# Nanobody side chains at the surface of an Adlercreutzia DUF3846 protein

The surface this nanobody covers centres on a short helix of the target and the glycine-rich loop that follows it. Beside them lie strands carrying both charged and nonpolar side chains, and loops that contribute prolines. The target is a DUF3846 domain-containing protein from Adlercreutzia, and the sequence shown may be one domain of it.

Target: MRAVLIPVSEEPREVEIDGLADLQALVGGRIEPVGWIFDNCPVMYVNDEGKMNGMLPNRAVFVPEDRVGSRKWDGGTWAAGEVIDILFGPIVAVGFDPLTGEDRDISDEEIQRVKERFSGSVAADNSGAAEYLRMYQRVVNLEK

Starting nanobody: EVQLVESGGGLVQAGGSLRLSCVASGITISTDIMAWYRQPPGNERDWVATILGGLPMYADSVKGRFTVSRDNAKNTLYLQMNSLEPEDTATYYCWDLDERIWGQGTLVTVSS

Co-folded model of the target and the binder:
């Protein structure tokens, strides 16, 4: 099955994978689907505990246009260009068949979408990403 | 030709240790994405550990007990297995993602 791997701090690259075990091997644990970034075309898989298990930040995700102006947890509002999430650890993008609910070969168009959105690591050099990480760490510490 | 050969398997008592080796020939593995898988008797092949760009990653069942490493000078991938448990009994396979090849496997048996 054709897929795209996004290693931490590396460019997206095409790989071939076979089944759940290969997804786990590449994300480094149990998988969590992130379908909303590309509306499952492709679906993105990450480690389901990547924020808690010491994995490094890999890619920032920015506020979708339809969420701009909506209310945040802390009473503020989402701004255009603001970081809404950071994906931690290696990321695997795979095609998704909505009729069967199964993964499929990633298409050439889907590969292009991933490369356009996620070429270059931005988490370390992006001030919004740095602020997101500081706020995230504060929340984790308060929950202890 | 191009192959991966695992060794270091055997019979060990629970709580014991083994180090598996995967020697590559016909290819250079220094930058490849490499992993260890295992197949318990009568079960499917499961992921154990990965080394990806120097980043070691582990299945939950082996974290803190197993260590994956690579010696580029010897063109060899290792799996150090400590605190072995009977459920670790399996044939262990070396996998190279970049070359799309598997080793032949080495049997590890952990007795209680």
């Amino acid at each position: 099955m054709r897929a795209v791997l996004i290693p931490v701090s590396e460019e997206p690259r095409e790989v071939e994978i076979d089944g759940l075990a290969d997804l786990q091997a590449l994300v480094g644990g149990r998988i969590e689907p992130v379908g909303w970034i590309f509306d499952n075309c492709p679906v993105m898989y990450v480690n389901d505990e990547g924020k808690m298990n010491g994995m490094l930040p890999n890619r920032a995700v920015f506020v979708p246009e339809d969420r701009v102006g909506s209310r945040k947890w802390d009473g503020g509002t989402w701004a255009a260009g603001e970081v809404i999430d950071i994906l931690f650890g290696p990321i695997v993008a795979v095609g998704f068949d909505p009729l069967t609910g199964e993964d499929r070969d990633i298409s050439d168009e889907e590969i292009q979408r991933v490369k356009e959105r996620f070429s270059g690591s931005v988490a370390a050099d992006n001030s919004g990403a740095a602020e997101y990480l500081r706020m995230y760490q504060r929340v984790v510490n308060l929950e202890k | 030709e191009v192959q991966l050969v695992e060794s270091g398997g055997g019979l060990v008592q629970a709580g014991g240790s083994l180090r598996l080796s995967c020697v590559a020939s016909g290819i250079t593995i220094s930058t490849d994405i490499m992993a260890w898988y295992r197949q318990p008797p009568g079960n499917e092949r499961d992921w154990v550990a990965t080394i990806l760009g120097g980043l070691p990653m582990y299945a939950d069942s082996v974290k803190g007990r197993f260590t994956v490493s690579r010696d580029n000078a010897k063109n060899t991938l290792y799996l150090q297995m400590n605190s072995l448990e009977p459920e670790d009994t399996a044939t262990y396979y070396c996998w190279d993602l970049d070359e799309r090849i598997w080793g032949q496997g080495t049997l590890v048996t952990v007795s209680s």

Every structure and binding outcome described here is a computational prediction, not a measurement. Residues are numbered sequentially along each chain, without an antibody numbering scheme.

At the start, the nanobody's framework residues Tyr37 and Trp47 lie against the target's helix, joined by Thr50 of CDR2 and Trp95 of CDR3. Elsewhere, CDR2 reaches the target's Gly28 and Pro90, while CDR3 meets its Arg13, Val15 and Glu16. Each design makes one swap in the best design so far and is compared with it.

## Design 1: M57F

With M57F in CDR2, the nanobody is expected to be a much weaker binder. Met57 rests against the target's Gly28 and Pro90, whereas the phenylalanine variant cannot be placed reliably on the target. A flexible methionine may follow this loop surface in a way that a rigid ring cannot.

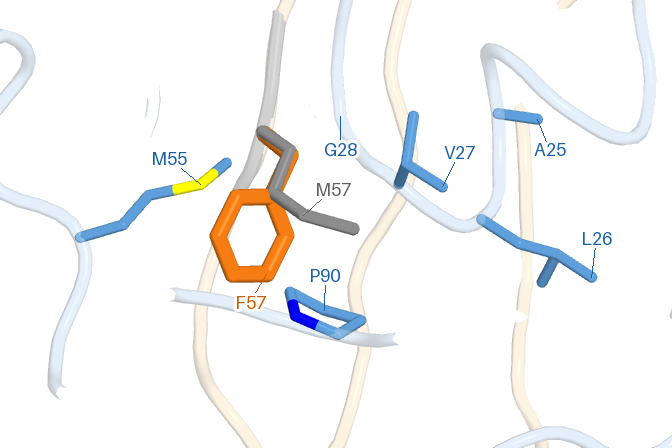
M57F is overlaid on the earlier pose near target Gly28 and Pro90, with the old side chain gray, the new one orange and target residues blue. Here and below, any dashes link polar atoms that lie close in one sampled model; the description keeps to bonds found in a majority of the models.

## Design 2: G53R

The CDR2 swap G53R is predicted to weaken binding. Gly53 only grazes the target's Glu10. Arginine packs against that glutamate and forms a salt bridge with it, but also brings its positive charge close to the target's Arg13. Repulsion, or the cost of replacing a small, flexible glycine, may outweigh the new bridge.

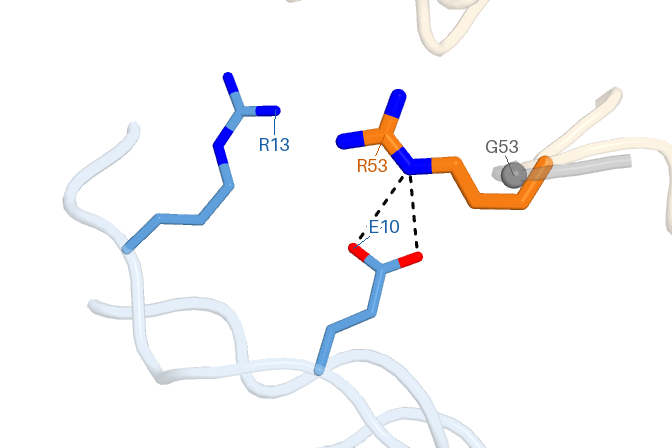
G53R is shown with target Glu10 and Arg13.

## Design 3: D98N

D98N, in CDR3, makes the nanobody far less likely to bind, by the model. Asp98 forms a salt bridge with the target's Arg13, and with asparagine no dependable binding arrangement emerges. The two side chains are nearly the same size, which suggests that the negative charge matters.

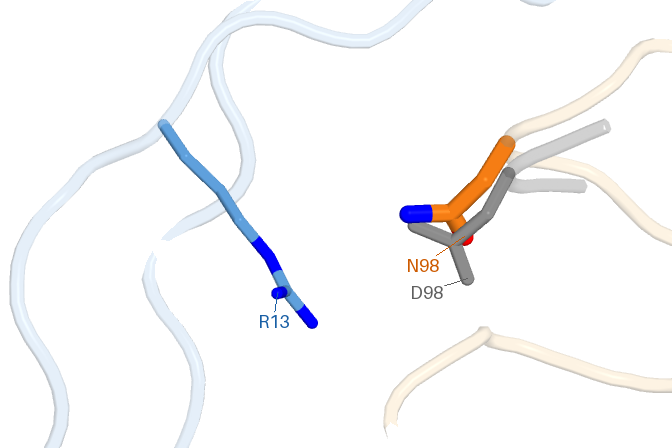
D98N is shown beside target Arg13.

## Design 4: I33M

The design carrying I33M in CDR1 ranks much lower. Ile33 makes only glancing contact with the target's Leu5, Arg13 and Leu26, and the methionine variant has no trustworthy pose. Both residues are hydrophobic, so the longer, unbranched shape of methionine is a plausible cause.

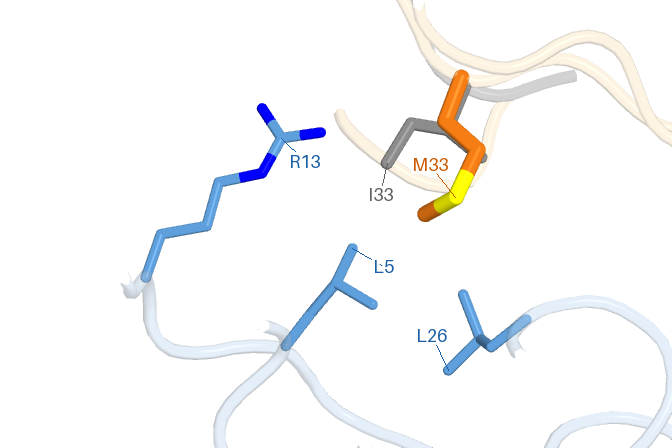
I33M is shown with target Leu5, Arg13 and Leu26.

## Design 5: D98E

Lengthening the CDR3 acid through D98E is expected to hurt. Glutamate keeps the salt bridge that aspartate makes with the target's Arg13, so the contacts do not explain the loss. The extra methylene may give a poorer geometry or cost more flexibility on binding.

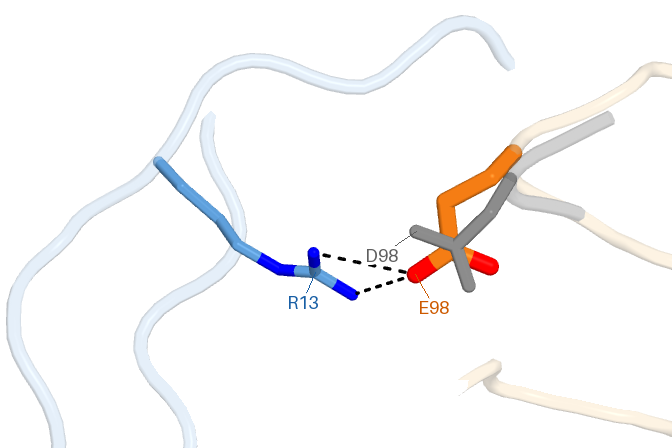
D98E is shown next to target Arg13.

## Design 6: L52D

L52D in CDR2 is expected to give a weaker binder. Leu52 sits against the target's Pro90, while the position of the aspartate variant on the target is uncertain. A carboxylate would probably shed water here with little compensation from the nonpolar proline ring.

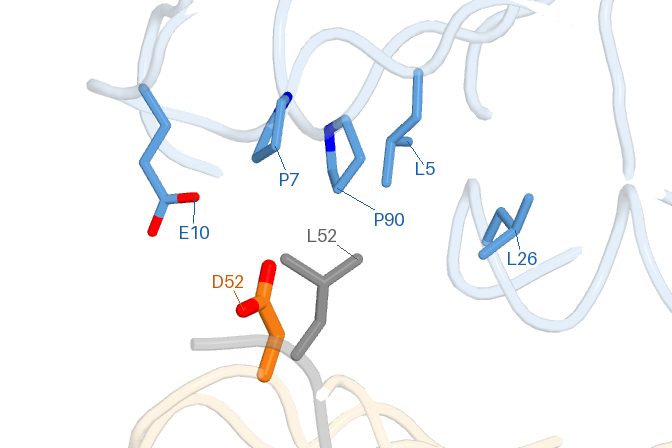
L52D is shown among target Leu5, Pro7, Glu10, Leu26 and Pro90.

## Design 7: D98Y

D98Y in CDR3 is predicted to weaken binding sharply. Tyrosine removes the charge that pairs with the target's Arg13, and the model no longer settles on a complex. An aromatic ring can stack against arginine, but that appears to be no substitute for the short acid here.

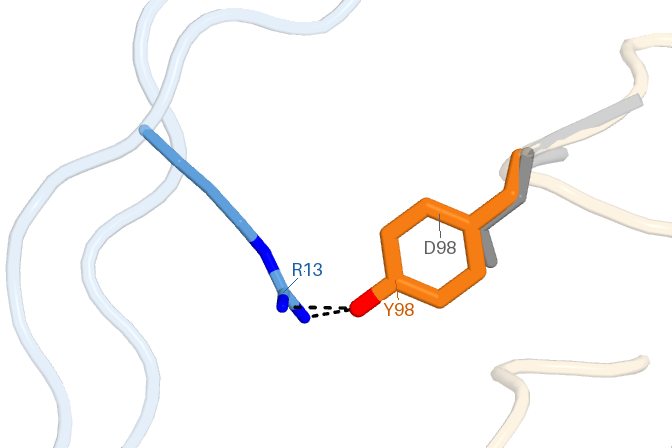
D98Y is shown with target Arg13.

## Design 8: L55V

With L55V in CDR2, the nanobody is expected to be a stronger binder. Leu55 only brushes the target's Pro90, and valine makes no lasting contact with the target, so direct contacts do not account for the gain. The smaller, β-branched residue may favor a suitable loop shape. This becomes the best design so far, and Val55 is carried forward.

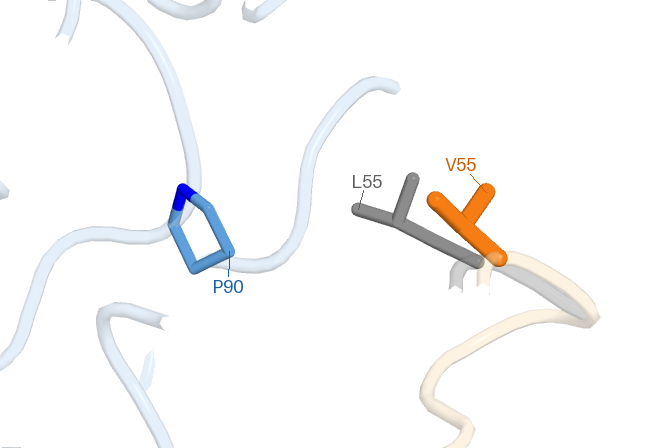
L55V is shown near target Pro90.

## Design 9: M57F

Made in the Val55 background, M57F ranks far below the best design so far. Methionine's packing on the target's Gly28 and Pro90 again gives way to a complex that cannot be modelled with confidence. The repeat supports the idea that this site accommodates a ring poorly.

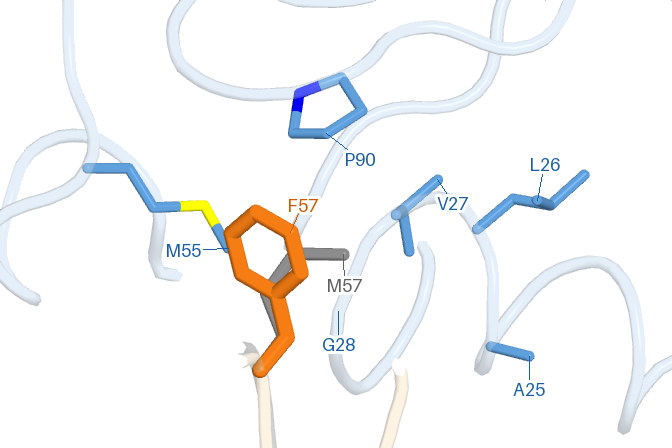
M57F is overlaid on the earlier design's pose near target Gly28 and Pro90.

## Design 10: G53L

The CDR2 swap G53L leaves the nanobody much less likely to bind, by the model. Glycine lies at the edge of contact with the target's Glu10, and leucine yields no reliable pose. Since both a charged and a nonpolar replacement fare worse, the position may have little room or may need glycine's backbone freedom.

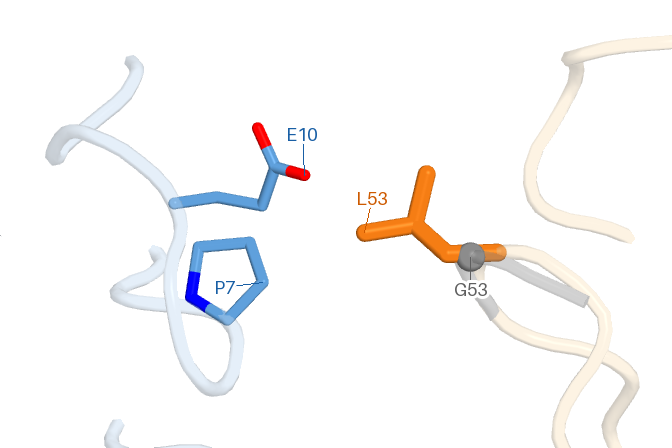
G53L is shown with target Pro7 and Glu10.

## Design 11: I33Q

I33Q in CDR1 is expected to hurt considerably. Isoleucine lightly touches the target's Leu5, Arg13 and Leu26, whereas the glutamine variant finds no convincing placement. Glutamine is long and unbranched near the backbone, like methionine, and also brings a polar amide toward the target's leucines.

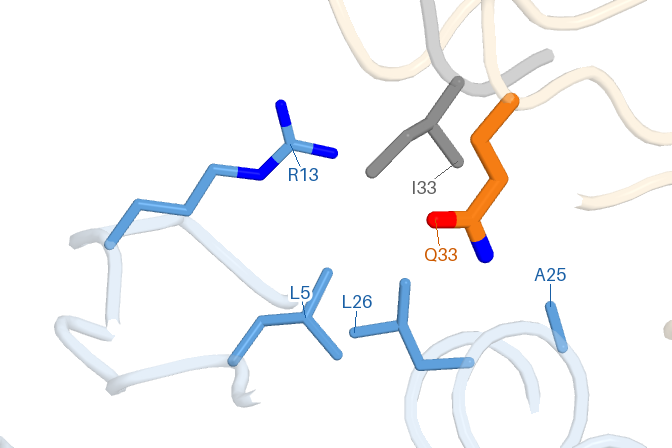
I33Q is shown with target Leu5, Arg13, Ala25 and Leu26.

## Design 12: T50L

T50L in CDR2 is expected to produce a far weaker binder. Thr50 packs against the target's Ala25 and hydrogen-bonds to its backbone. With leucine, the predicted pose becomes unreliable. The swap removes a hydroxyl and adds bulk against the helix, and either change could be responsible.

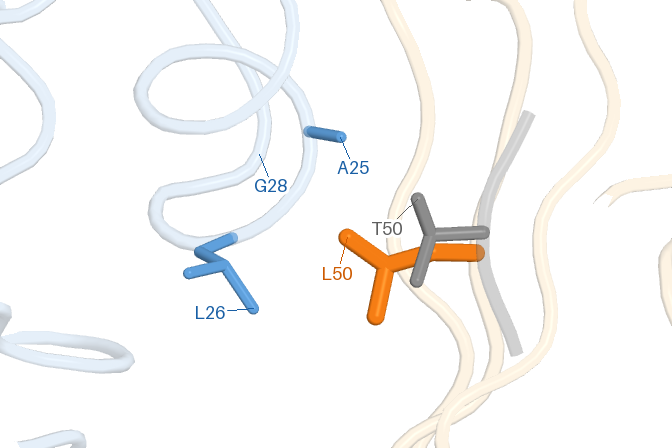
T50L is shown with target Ala25, Leu26 and Gly28.

## Design 13: I33V

Shortening the CDR1 residue through I33V is predicted to strengthen binding. Valine keeps isoleucine's light contact with the target's Leu5, Arg13 and Leu26. The differences appear elsewhere: the nanobody's Leu52 now packs on the target's Leu5, and its Arg100 regains packing on the target's Glu16. Losing a methyl group while keeping the branch may let the surfaces settle closer. Val33 joins Val55 in the best design so far.

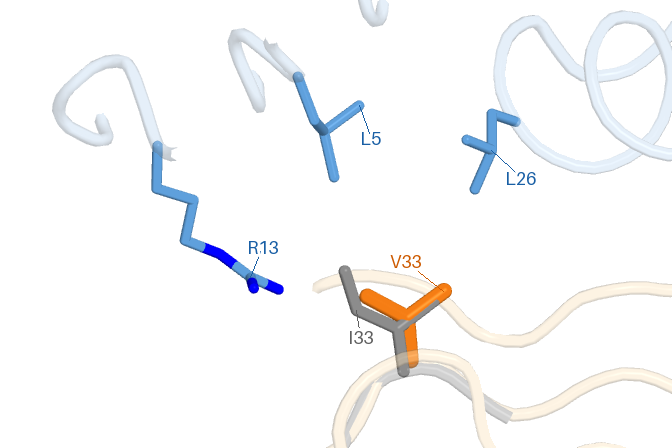
I33V is shown with target Leu5, Arg13 and Leu26.

## Design 14: L52M

The design with L52M in CDR2 ranks higher. At this stage Leu52 lies against the target's Leu5, Pro7 and Pro90. Methionine keeps these contacts and also reaches the target's Leu26. A longer, flexible nonpolar chain seems to fill this hydrophobic patch more fully, consistent with the poor showing of aspartate. Met52 is kept alongside both valines.

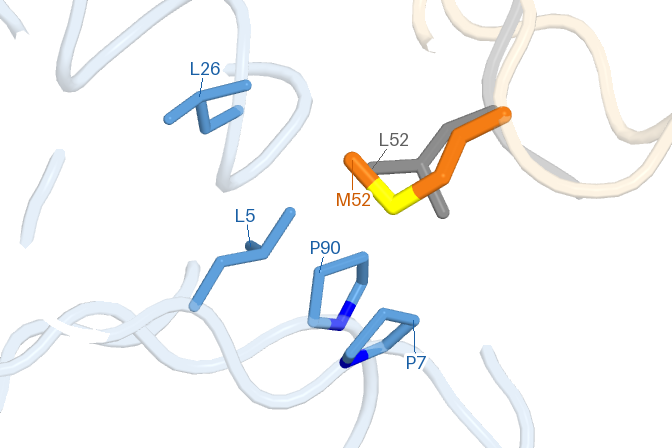
L52M is shown among target Leu5, Pro7, Leu26 and Pro90.

## Design 15: D98T

D98T in CDR3 makes binding less likely, by the model. The salt bridge to the target's Arg13 disappears, and threonine holds no consistent contact in its place. The nanobody's Trp95 also loses its packing on the target's Leu26, suggesting that Asp98 helps position the rest of the loop.

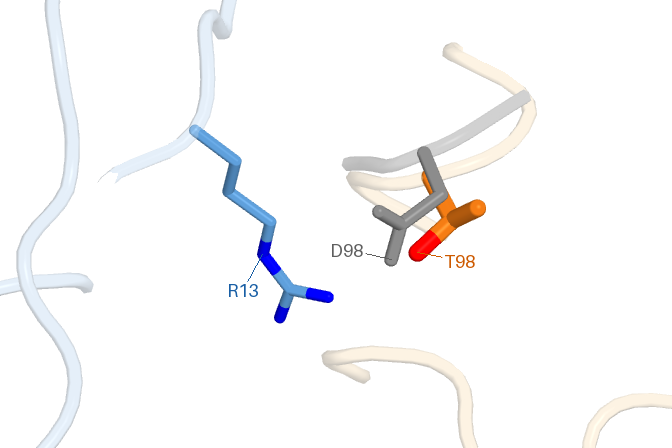
D98T is shown near target Arg13.

## Design 16: V33Q

V33Q in CDR1 is predicted to weaken binding greatly. Valine grazes the target's Leu5, Arg13 and Leu26, while glutamine leaves the leucines and skims Glu10 and Arg13. The nanobody's Tyr37 loses its hydrogen bond to the backbone of target Ala21, and its Trp95 comes away from target Asp22 and Leu26. A longer side chain here appears to unsettle the fit along the helix.

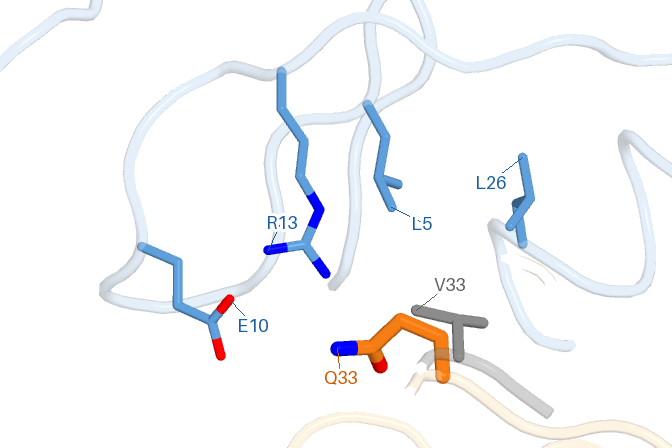
V33Q is shown with target Leu5, Glu10, Arg13 and Leu26.

## Design 17: D98N

In the background of Val33, Met52 and Val55, D98N in CDR3 is expected to hurt. Asparagine retains only a faint contact with the target's Arg13, in place of aspartate's salt bridge. The penalty is smaller than in the starting nanobody, perhaps because the rest of the interface now holds the pose better.

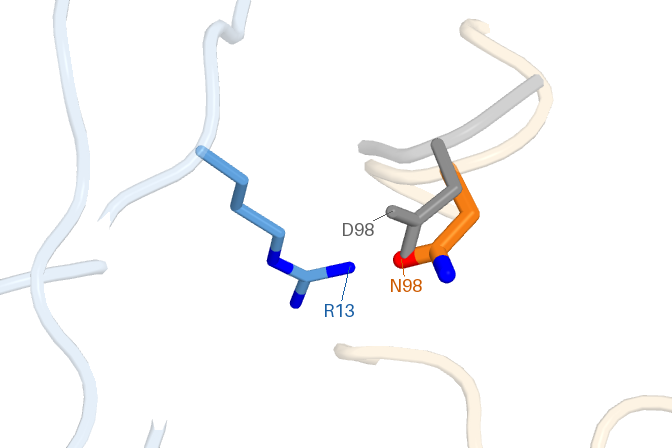
D98N is shown next to target Arg13.

## The resulting nanobody

Design 14, which combines I33V, L52M and L55V, is the best overall. It ranks far higher than the starting nanobody, although confidence in its predicted interface is only moderate.

Final nanobody: EVQLVESGGGLVQAGGSLRLSCVASGITISTDVMAWYRQPPGNERDWVATIMGGVPMYADSVKGRFTVSRDNAKNTLYLQMNSLEPEDTATYYCWDLDERIWGQGTLVTVSS

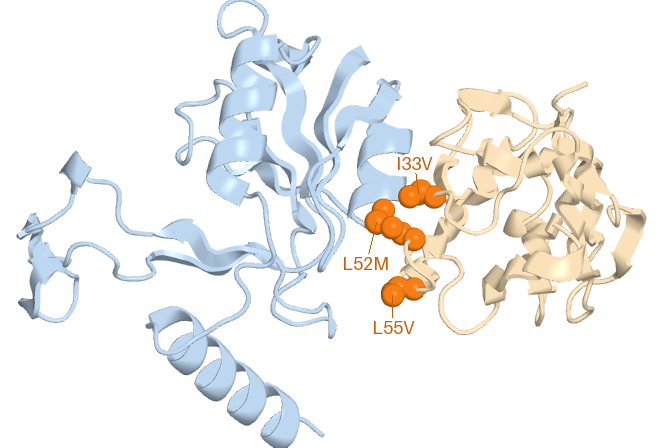
The final complex is shown with the target pale blue, the nanobody pale orange and the side chains that differ from the start as orange spheres.

## What the target wants from a binder

The predictions favor a close fit along the target's helix. The nanobody's Tyr37 hydrogen-bonds to target Asp22 and the Ala21 backbone, Trp47 covers Gln24, Ala25, Gly28 and Gly29, and Trp95 lies on Asp22 and Leu26. These aromatics were not varied, so their importance is inferred from contacts alone. At nanobody position 50, a small hydroxyl-bearing threonine is preferred to leucine against target Ala25.

On the nonpolar patches, the predictions favor flexible methionines: Met52 over the target's Leu5, Pro7, Leu26 and Pro90, and Met57 over its Gly28 and Pro90. Along the strands, the nanobody's Asp98 outranks every replacement tried opposite target Arg13. Its untested neighbors Leu97 and Arg100 pack on target Val15 and pair with target Glu16, respectively.

Where the nanobody makes little contact, the predictions favor small residues: valine at 33 and 55, and glycine at 53. They argue against long side chains at 33, bulk at 50 or 53, an acid at 52, a phenylalanine ring at 57, and neutralizing or lengthening the aspartate at 98.